Designing an antibody against a carboxymuconolactone decarboxylase family protein

A proline, set in a short loop between two helices, is the landmark of this site on a bacterial carboxymuconolactone decarboxylase family protein. The binder is an antibody Fv with a heavy chain (HC) and a light chain (LC). All structures and outcomes here are computed, and none has been tested by experiment.

Target: MHEHLPDIYVSFRDRFGAVAAQQDALASAVDAAGPLDAKTTRLVKLGIAVGAQAEGAVRSNVRKALDAGATVAEIEQVILLGLTTRGFPAVVAAWQWMNDVVGERR

Starting design: VH: QVQLQESGPGLVKPSETLSLTCAVSGHSIDIFSAWGWIRQPPGRGLEWIGSIYYGGTTRTNPSLKSRATISVDTSKNQFSLKLNSVTAADTAVYYCARHKPGSRAFGYWGQGTLVTVSS VL: DIQLTQSPSFLSASVGDRVTIICRASQGIELQLAWYQQKPGKAPKLLIYAASSLESGVPSRFSGSGSGTEFTLTISSLQPEDFATYYCQQGWDFPLTFGQGTKVEIK

Folding the sequences together gives this model.
Amino acid sequence: MHEHLPDIYVSFRDRFGAVAAQQDALASAVDAAGPLDAKTTRLVKLGIAVGAQAEGAVRSNVRKALDAGATVAEIEQVILLGLTTRGFPAVVAAWQWMNDVVGERR
Amino acid sequence: QVQLQESGPGLVKPSETLSLTCAVSGHSIDIFSAWGWIRQPPGRGLEWIGSIYYGGTTRTNPSLKSRATISVDTSKNQFSLKLNSVTAADTAVYYCARHKPGSRAFGYWGQGTLVTVSS
Amino acid sequence: DIQLTQSPSFLSASVGDRVTIICRASQGIELQLAWYQQKPGKAPKLLIYAASSLESGVPSRFSGSGSGTEFTLTISSLQPEDFATYYCQQGWDFPLTFGQGTKVEIK
């Protein structure tokens, strides 16, 4: 179920199902390649998404981090780490997207 | 062809340390491989004990409450399990195994060795 | 800890039957599920990894599907050598965990 994905992303996956399947397999292999646990993996991916200013990835990794047991404080710290690596606009955007996800889950 | 072989005592007294070694042939224990220990009590299901990754990083099952230590000796191409303070509940067939690259599944398994904890 | 529950725990089937085993995870594990076959006195043998990828040397009558919390192992036409116990295993988070097993016996 892709209920938290943008419509264009769902459409892309539907049109290019075989490509999407290979992308999913790659993601699985990357996540399983070493000893990082699910929480750590999601927080690192969140940091990468914040740096890339990728709204969908930020929202997705906030949800997955919460599901993996990360606290809101830990997620906020990951976002704040962007201040010294990416800059203020990226951080404020990611913080807004995090707040949206947290609000939806109440 | 990767082959794994468990060795160690088949009988261990309660409160003592269970020690097993897995000899690996057909592949070197290197920075691209991960290795694990799994056990199966007689007539029961499978329980992951722990795994060791390159650089010596280990993950162990919290259910064993830090009693399990996994180590590797690359010069002998072996990895080992020590389980402290055993009880009858630790009686099981013990398997060593290799993680499939890019997966946390286990692609190669040893034949298994029964360890009985008894007075 | 992520709990895996297999259904059925036991099934009786005839050679040639289509067999389906379900594994349900207590939380989302994306595609991080493997299936094993184990015969009495033998080590488990990997059949499927990453939910649907067939391990080398495993007959094509075995297939896996699913994602998230529900996964299926299918044997399209059961053969005499397929009577065994089957386990699922998740690789999403530590500790790594196995399902309780499904025993497939001759009807």

Numbering runs sequentially along each chain, and residues without an HC or LC prefix belong to the target. The proline is P35, in the loop from A33 to D37. The helix before it presents D24, S28, D31 and several alanines, and the helix after it carries A38 and R42. At the start, HC Y53, HC T57, HC R59 and LC F94 gather around P35, while LC E30 forms salt bridges with R42 and K64. Each variant is made from the working design, the best so far, and compared with it.

Variant 1. LC Q27R, LC L31D and LC F94R together rank far worse. In CDR-L1, LC Q27 has no steady contact and LC L31 rests against D24; in CDR-L3, LC F94 lies against P35 and D37. The variant cannot be placed reliably on the target, so its contacts are unknown. An aspartate near D24 could be repelled, and arginine may cover proline poorly, but the three effects cannot be separated.

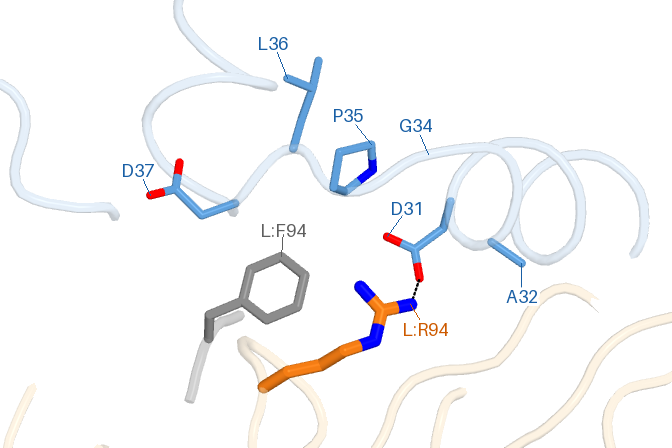
LC F94R near target G34, P35, L36 and D37, with the old side chain gray, the new one orange and target residues blue. Dashes in these pictures mark polar contacts in a single prediction; a bond that most other predictions lack is treated as absent in the text.

Variant 2. With LC A50S, predicted binding is essentially unchanged. This CDR-L2 residue only grazes S28, whether it is alanine or serine. The added hydroxyl apparently finds nothing useful to do, and the working design keeps alanine.

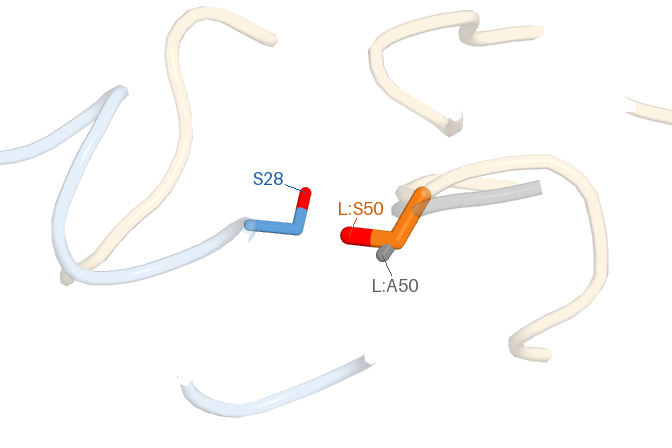
LC A50S beside target S28.

Variant 3. HC R104L is predicted to bind far worse. The CDR-H3 arginine lies against A32 and hydrogen-bonds to the backbone of G34 and L36. With leucine, no dependable binding arrangement emerges. Loops often leave backbone carbonyls exposed, and a leucine side chain cannot donate hydrogen bonds to them, which probably explains the loss.

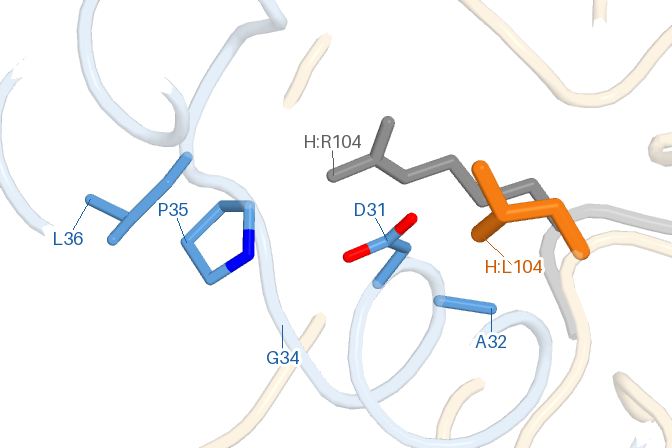
HC R104L near target D31, A32, G34, P35 and L36.

Variant 4. LC D93S is expected to hurt binding. The CDR-L3 aspartate touches A38 and hydrogen-bonds to its backbone, although it sits close to the like charge of D37. Serine removes that repulsion, yet the modelled complex becomes uncertain. The backbone contact may be worth more than the repulsion costs.

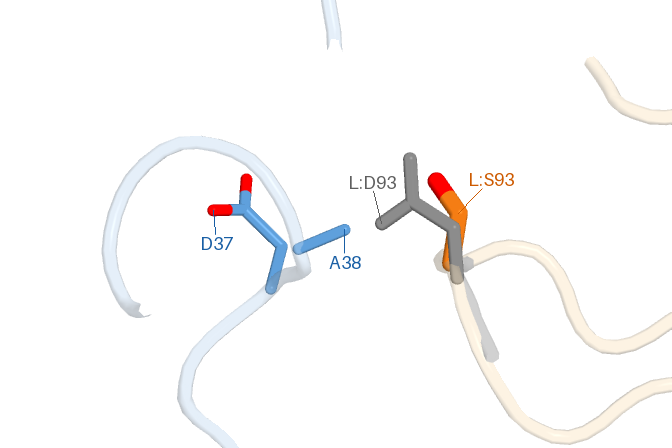
LC D93S beside target D37 and A38.

Variant 5. LC D93E ranks far worse. Glutamate keeps the charge and adds a methylene, and again the binder's placement is unreliable. Taken with serine, this suggests that the contact with A38 needs a carboxylate at the right reach. Aspartate stays.

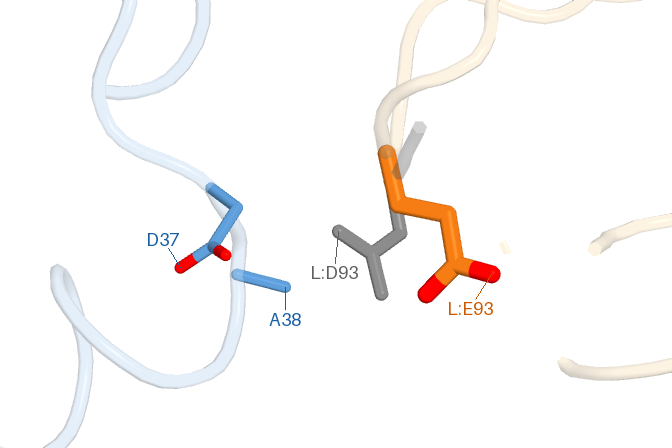
LC D93E beside target D37 and A38.

Variant 6. LC F94I greatly reduces predicted binding. The phenylalanine's contacts with P35 and D37 give way to an unresolved interface. Isoleucine is also hydrophobic, but it is branched and lacks the flat face that fits well against a proline ring. Shape seems to matter here, and this result is consistent with variant 1, which also removes the ring.

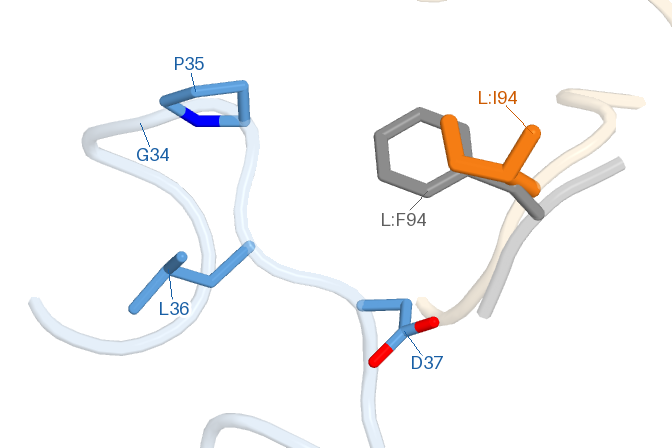
LC F94I near target G34, P35, L36 and D37.

Variant 7. HC Y53L is predicted to impair binding. The CDR-H2 tyrosine covers G34 and P35, whereas the leucine version has no well-defined position on the target. Glycine leaves the backbone open to a broad ring, and leucine probably covers that surface less well. The starting design remains the working design.

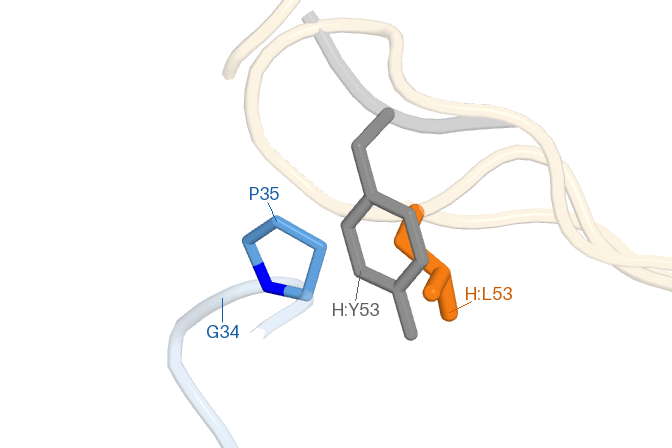
HC Y53L beside target G34 and P35.

Variant 8. HC G55D ranks better and joins the working design. Neither glycine nor aspartate at this CDR-H2 position makes a steady contact with the target. Nearby, however, HC Y53 gains a hydrogen bond to the G34 backbone. The aspartate may influence the shape of its own loop, though the contacts do not establish how.

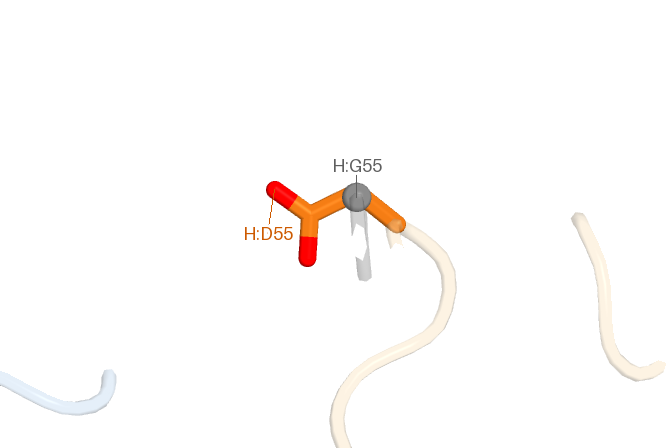
HC G55D, with no target residue close enough to be drawn.

Variant 9. HC R104Q is expected to hurt binding severely. In the working design the arginine now hydrogen-bonds to the backbone of D31 as well as G34 and L36, and still lies against A32. The glutamine version yields no trustworthy model of the complex. Glutamine can donate hydrogen bonds, but it is shorter and neutral, so, like leucine, it probably cannot span the carbonyls where the helix ends.

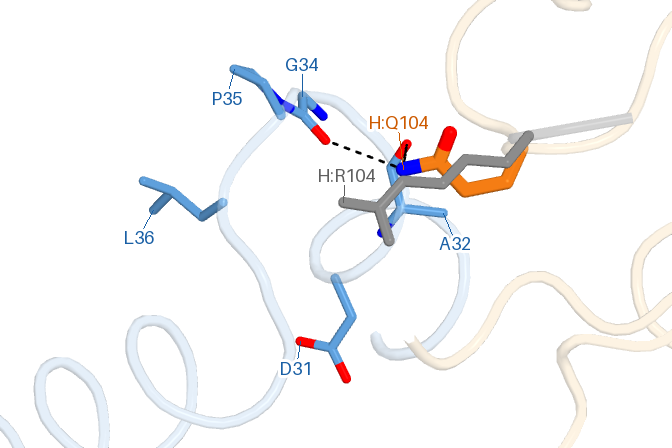
HC R104Q near target D31, A32, G34, P35 and L36.

Variant 10. With LC Q32L and LC W92Y, predicted binding is improved, and both are carried forward. In CDR-L1, LC Q32 gives up a hydrogen bond to the S28 backbone, and the leucine settles against S28 and A32. In CDR-L3, the tyrosine keeps the tryptophan's contact with A38 and adds a hydrogen bond to R42. LC E30 also gains a hydrogen bond to S28, while LC L31 reaches A25 and bonds to S28 through its own backbone. A nonpolar side chain plausibly lets CDR-L1 sit closer to this alanine-rich helix, but neither change is tested alone.

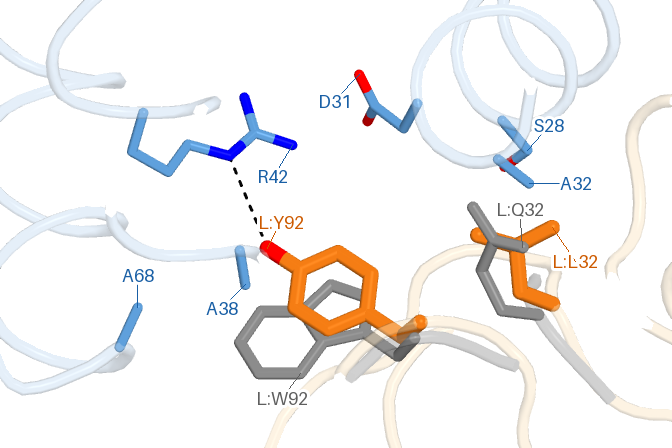
LC Q32L and LC W92Y near target S28, D31, A32, A38 and R42.

Variant 11. The combination of HC Y53W, HC R59Y and HC S103N ranks worse. Each new residue behaves much like the old: HC W53 covers G34 and P35, HC Y59 touches P35 and hydrogen-bonds to its backbone, and HC N103 only brushes A32. Elsewhere, HC R104 loses its bond to the D31 backbone. The bulkier residues may shift the arginine, but no single change can be blamed.

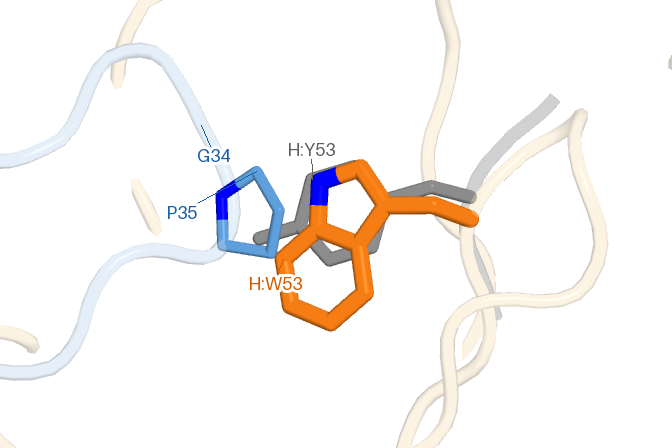
HC Y53W beside target G34 and P35.

Variant 12. HC F32L, HC G102Q and HC R104T together are predicted to bind far worse. HC position 32, in CDR-H1, has no steady contact before or after. In CDR-H3, glutamine reaches A33 where glycine only skimmed the helix, but threonine makes none of the arginine's backbone bonds and hardly meets A32. LC E30 and LC L31 also lose their hydrogen bonds to S28, and LC L31 leaves A25. Given variants 3 and 9, removing the arginine is the likeliest cause.

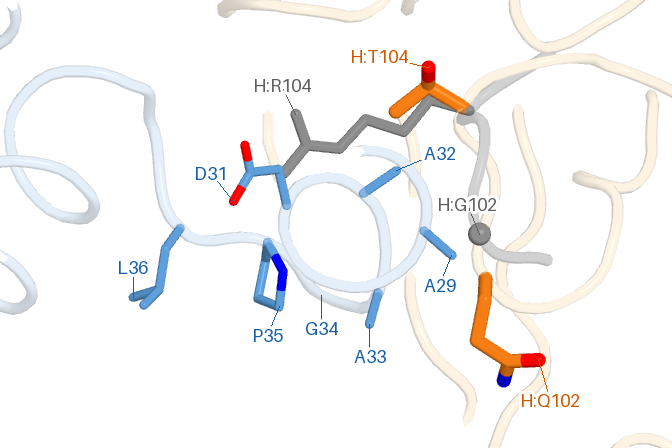
HC R104T and HC G102Q near target A29, D31, A32, A33, G34, P35 and L36.

Variant 13. HC R59K, LC L32Q and LC Y92W reduce predicted binding. The lysine preserves the arginine's contacts with P35. The two LC changes reverse variant 10: glutamine returns to the S28 backbone, the contact with A32 and the tyrosine's bond to R42 disappear, and LC E30 and LC L31 lose what they had gained. LC E30 recovers a salt bridge with K64, which evidently does not compensate. This supports the leucine and tyrosine as a pair, although the lysine could contribute to the drop.

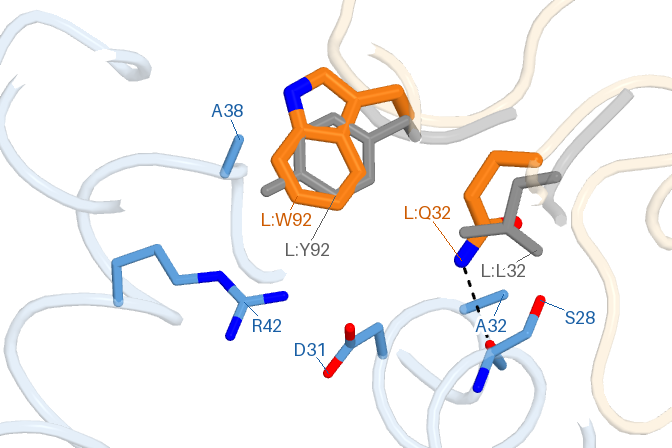
LC L32Q and LC Y92W near target S28, D31, A32, A38 and R42.

Variant 14. HC I31F, HC W35D and HC G102F together are predicted to improve binding, and all three enter the working design. The two CDR-H1 positions make no steady target contact before or after. HC G102 only skims S28, A29 and A32, whereas the phenylalanine lies against A29 and A33, and LC E30 now also rests on S28. Small alanines leave room for a large nonpolar ring, so HC F102 is the most direct explanation, but indirect effects from CDR-H1 remain possible.

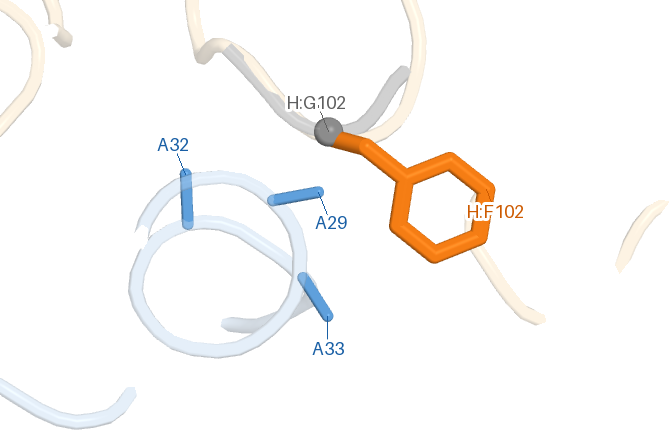
HC G102F near target A29, A32 and A33.

Variant 15. HC F32G with LC L32E ranks worse. HC F32 touches A33 in the current working design, and glycine loses that contact. The glutamate touches and hydrogen-bonds to S28 but gives up the leucine's contact with A32. LC E30 pulls away from S28 and D31 and pairs with K64. Lost nonpolar contact and an extra negative charge near D31 could both contribute.

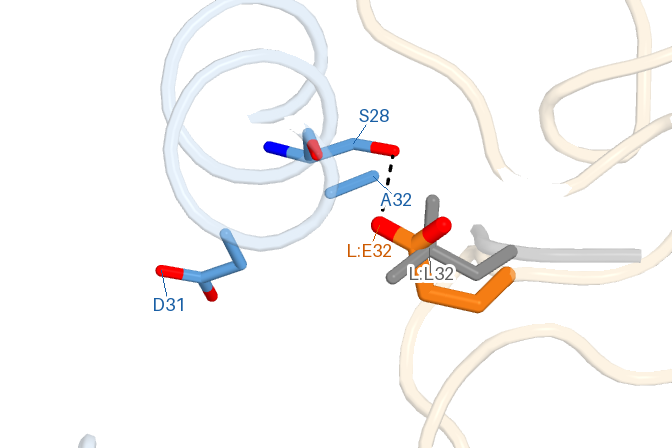
LC L32E near target S28, D31 and A32.

The best design is variant 14, which ranks far better than the start and has a confidently modelled interface. It carries HC I31F, HC W35D, HC G55D, HC G102F, LC Q32L and LC W92Y.

Final design: VH: QVQLQESGPGLVKPSETLSLTCAVSGHSIDFFSADGWIRQPPGRGLEWIGSIYYDGTTRTNPSLKSRATISVDTSKNQFSLKLNSVTAADTAVYYCARHKPFSRAFGYWGQGTLVTVSS VL: DIQLTQSPSFLSASVGDRVTIICRASQGIELLLAWYQQKPGKAPKLLIYAASSLESGVPSRFSGSGSGTEFTLTISSLQPEDFATYYCQQGYDFPLTFGQGTKVEIK

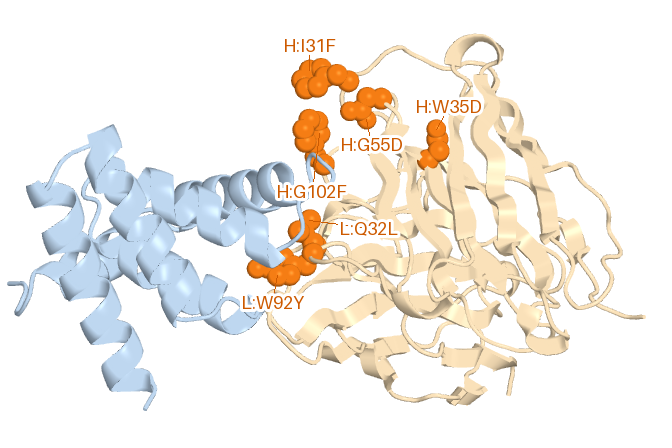
The final complex, with the target pale blue, the binder pale orange and side chains that differ from the start as orange spheres.

The predictions favor a binder that grips the target loop by its backbone and surrounds P35. That means arginine at HC 104 for the backbone of D31, G34 and L36, tyrosine at HC 53 and phenylalanine at LC 94 against the proline, and aspartate at LC 93 for A38. HC T57 and HC R59 complete the cover of P35, and aspartate at HC 55 is preferred to glycine despite making no steady contact.

Along the helix, the predictions favor nonpolar side chains over the alanines: leucine at LC 31 and LC 32, and phenylalanine at HC 32 and HC 102, with tyrosine at LC 92 beside A38. The evidence for these comes from combined changes. They argue against replacing HC R104, exchanging the rings around P35 for aliphatic side chains, or shortening or lengthening LC D93. Polar residues at LC 32 appear only in lower-ranking designs, and a salt bridge to K64 seems a poor trade for close contact with the helix around S28.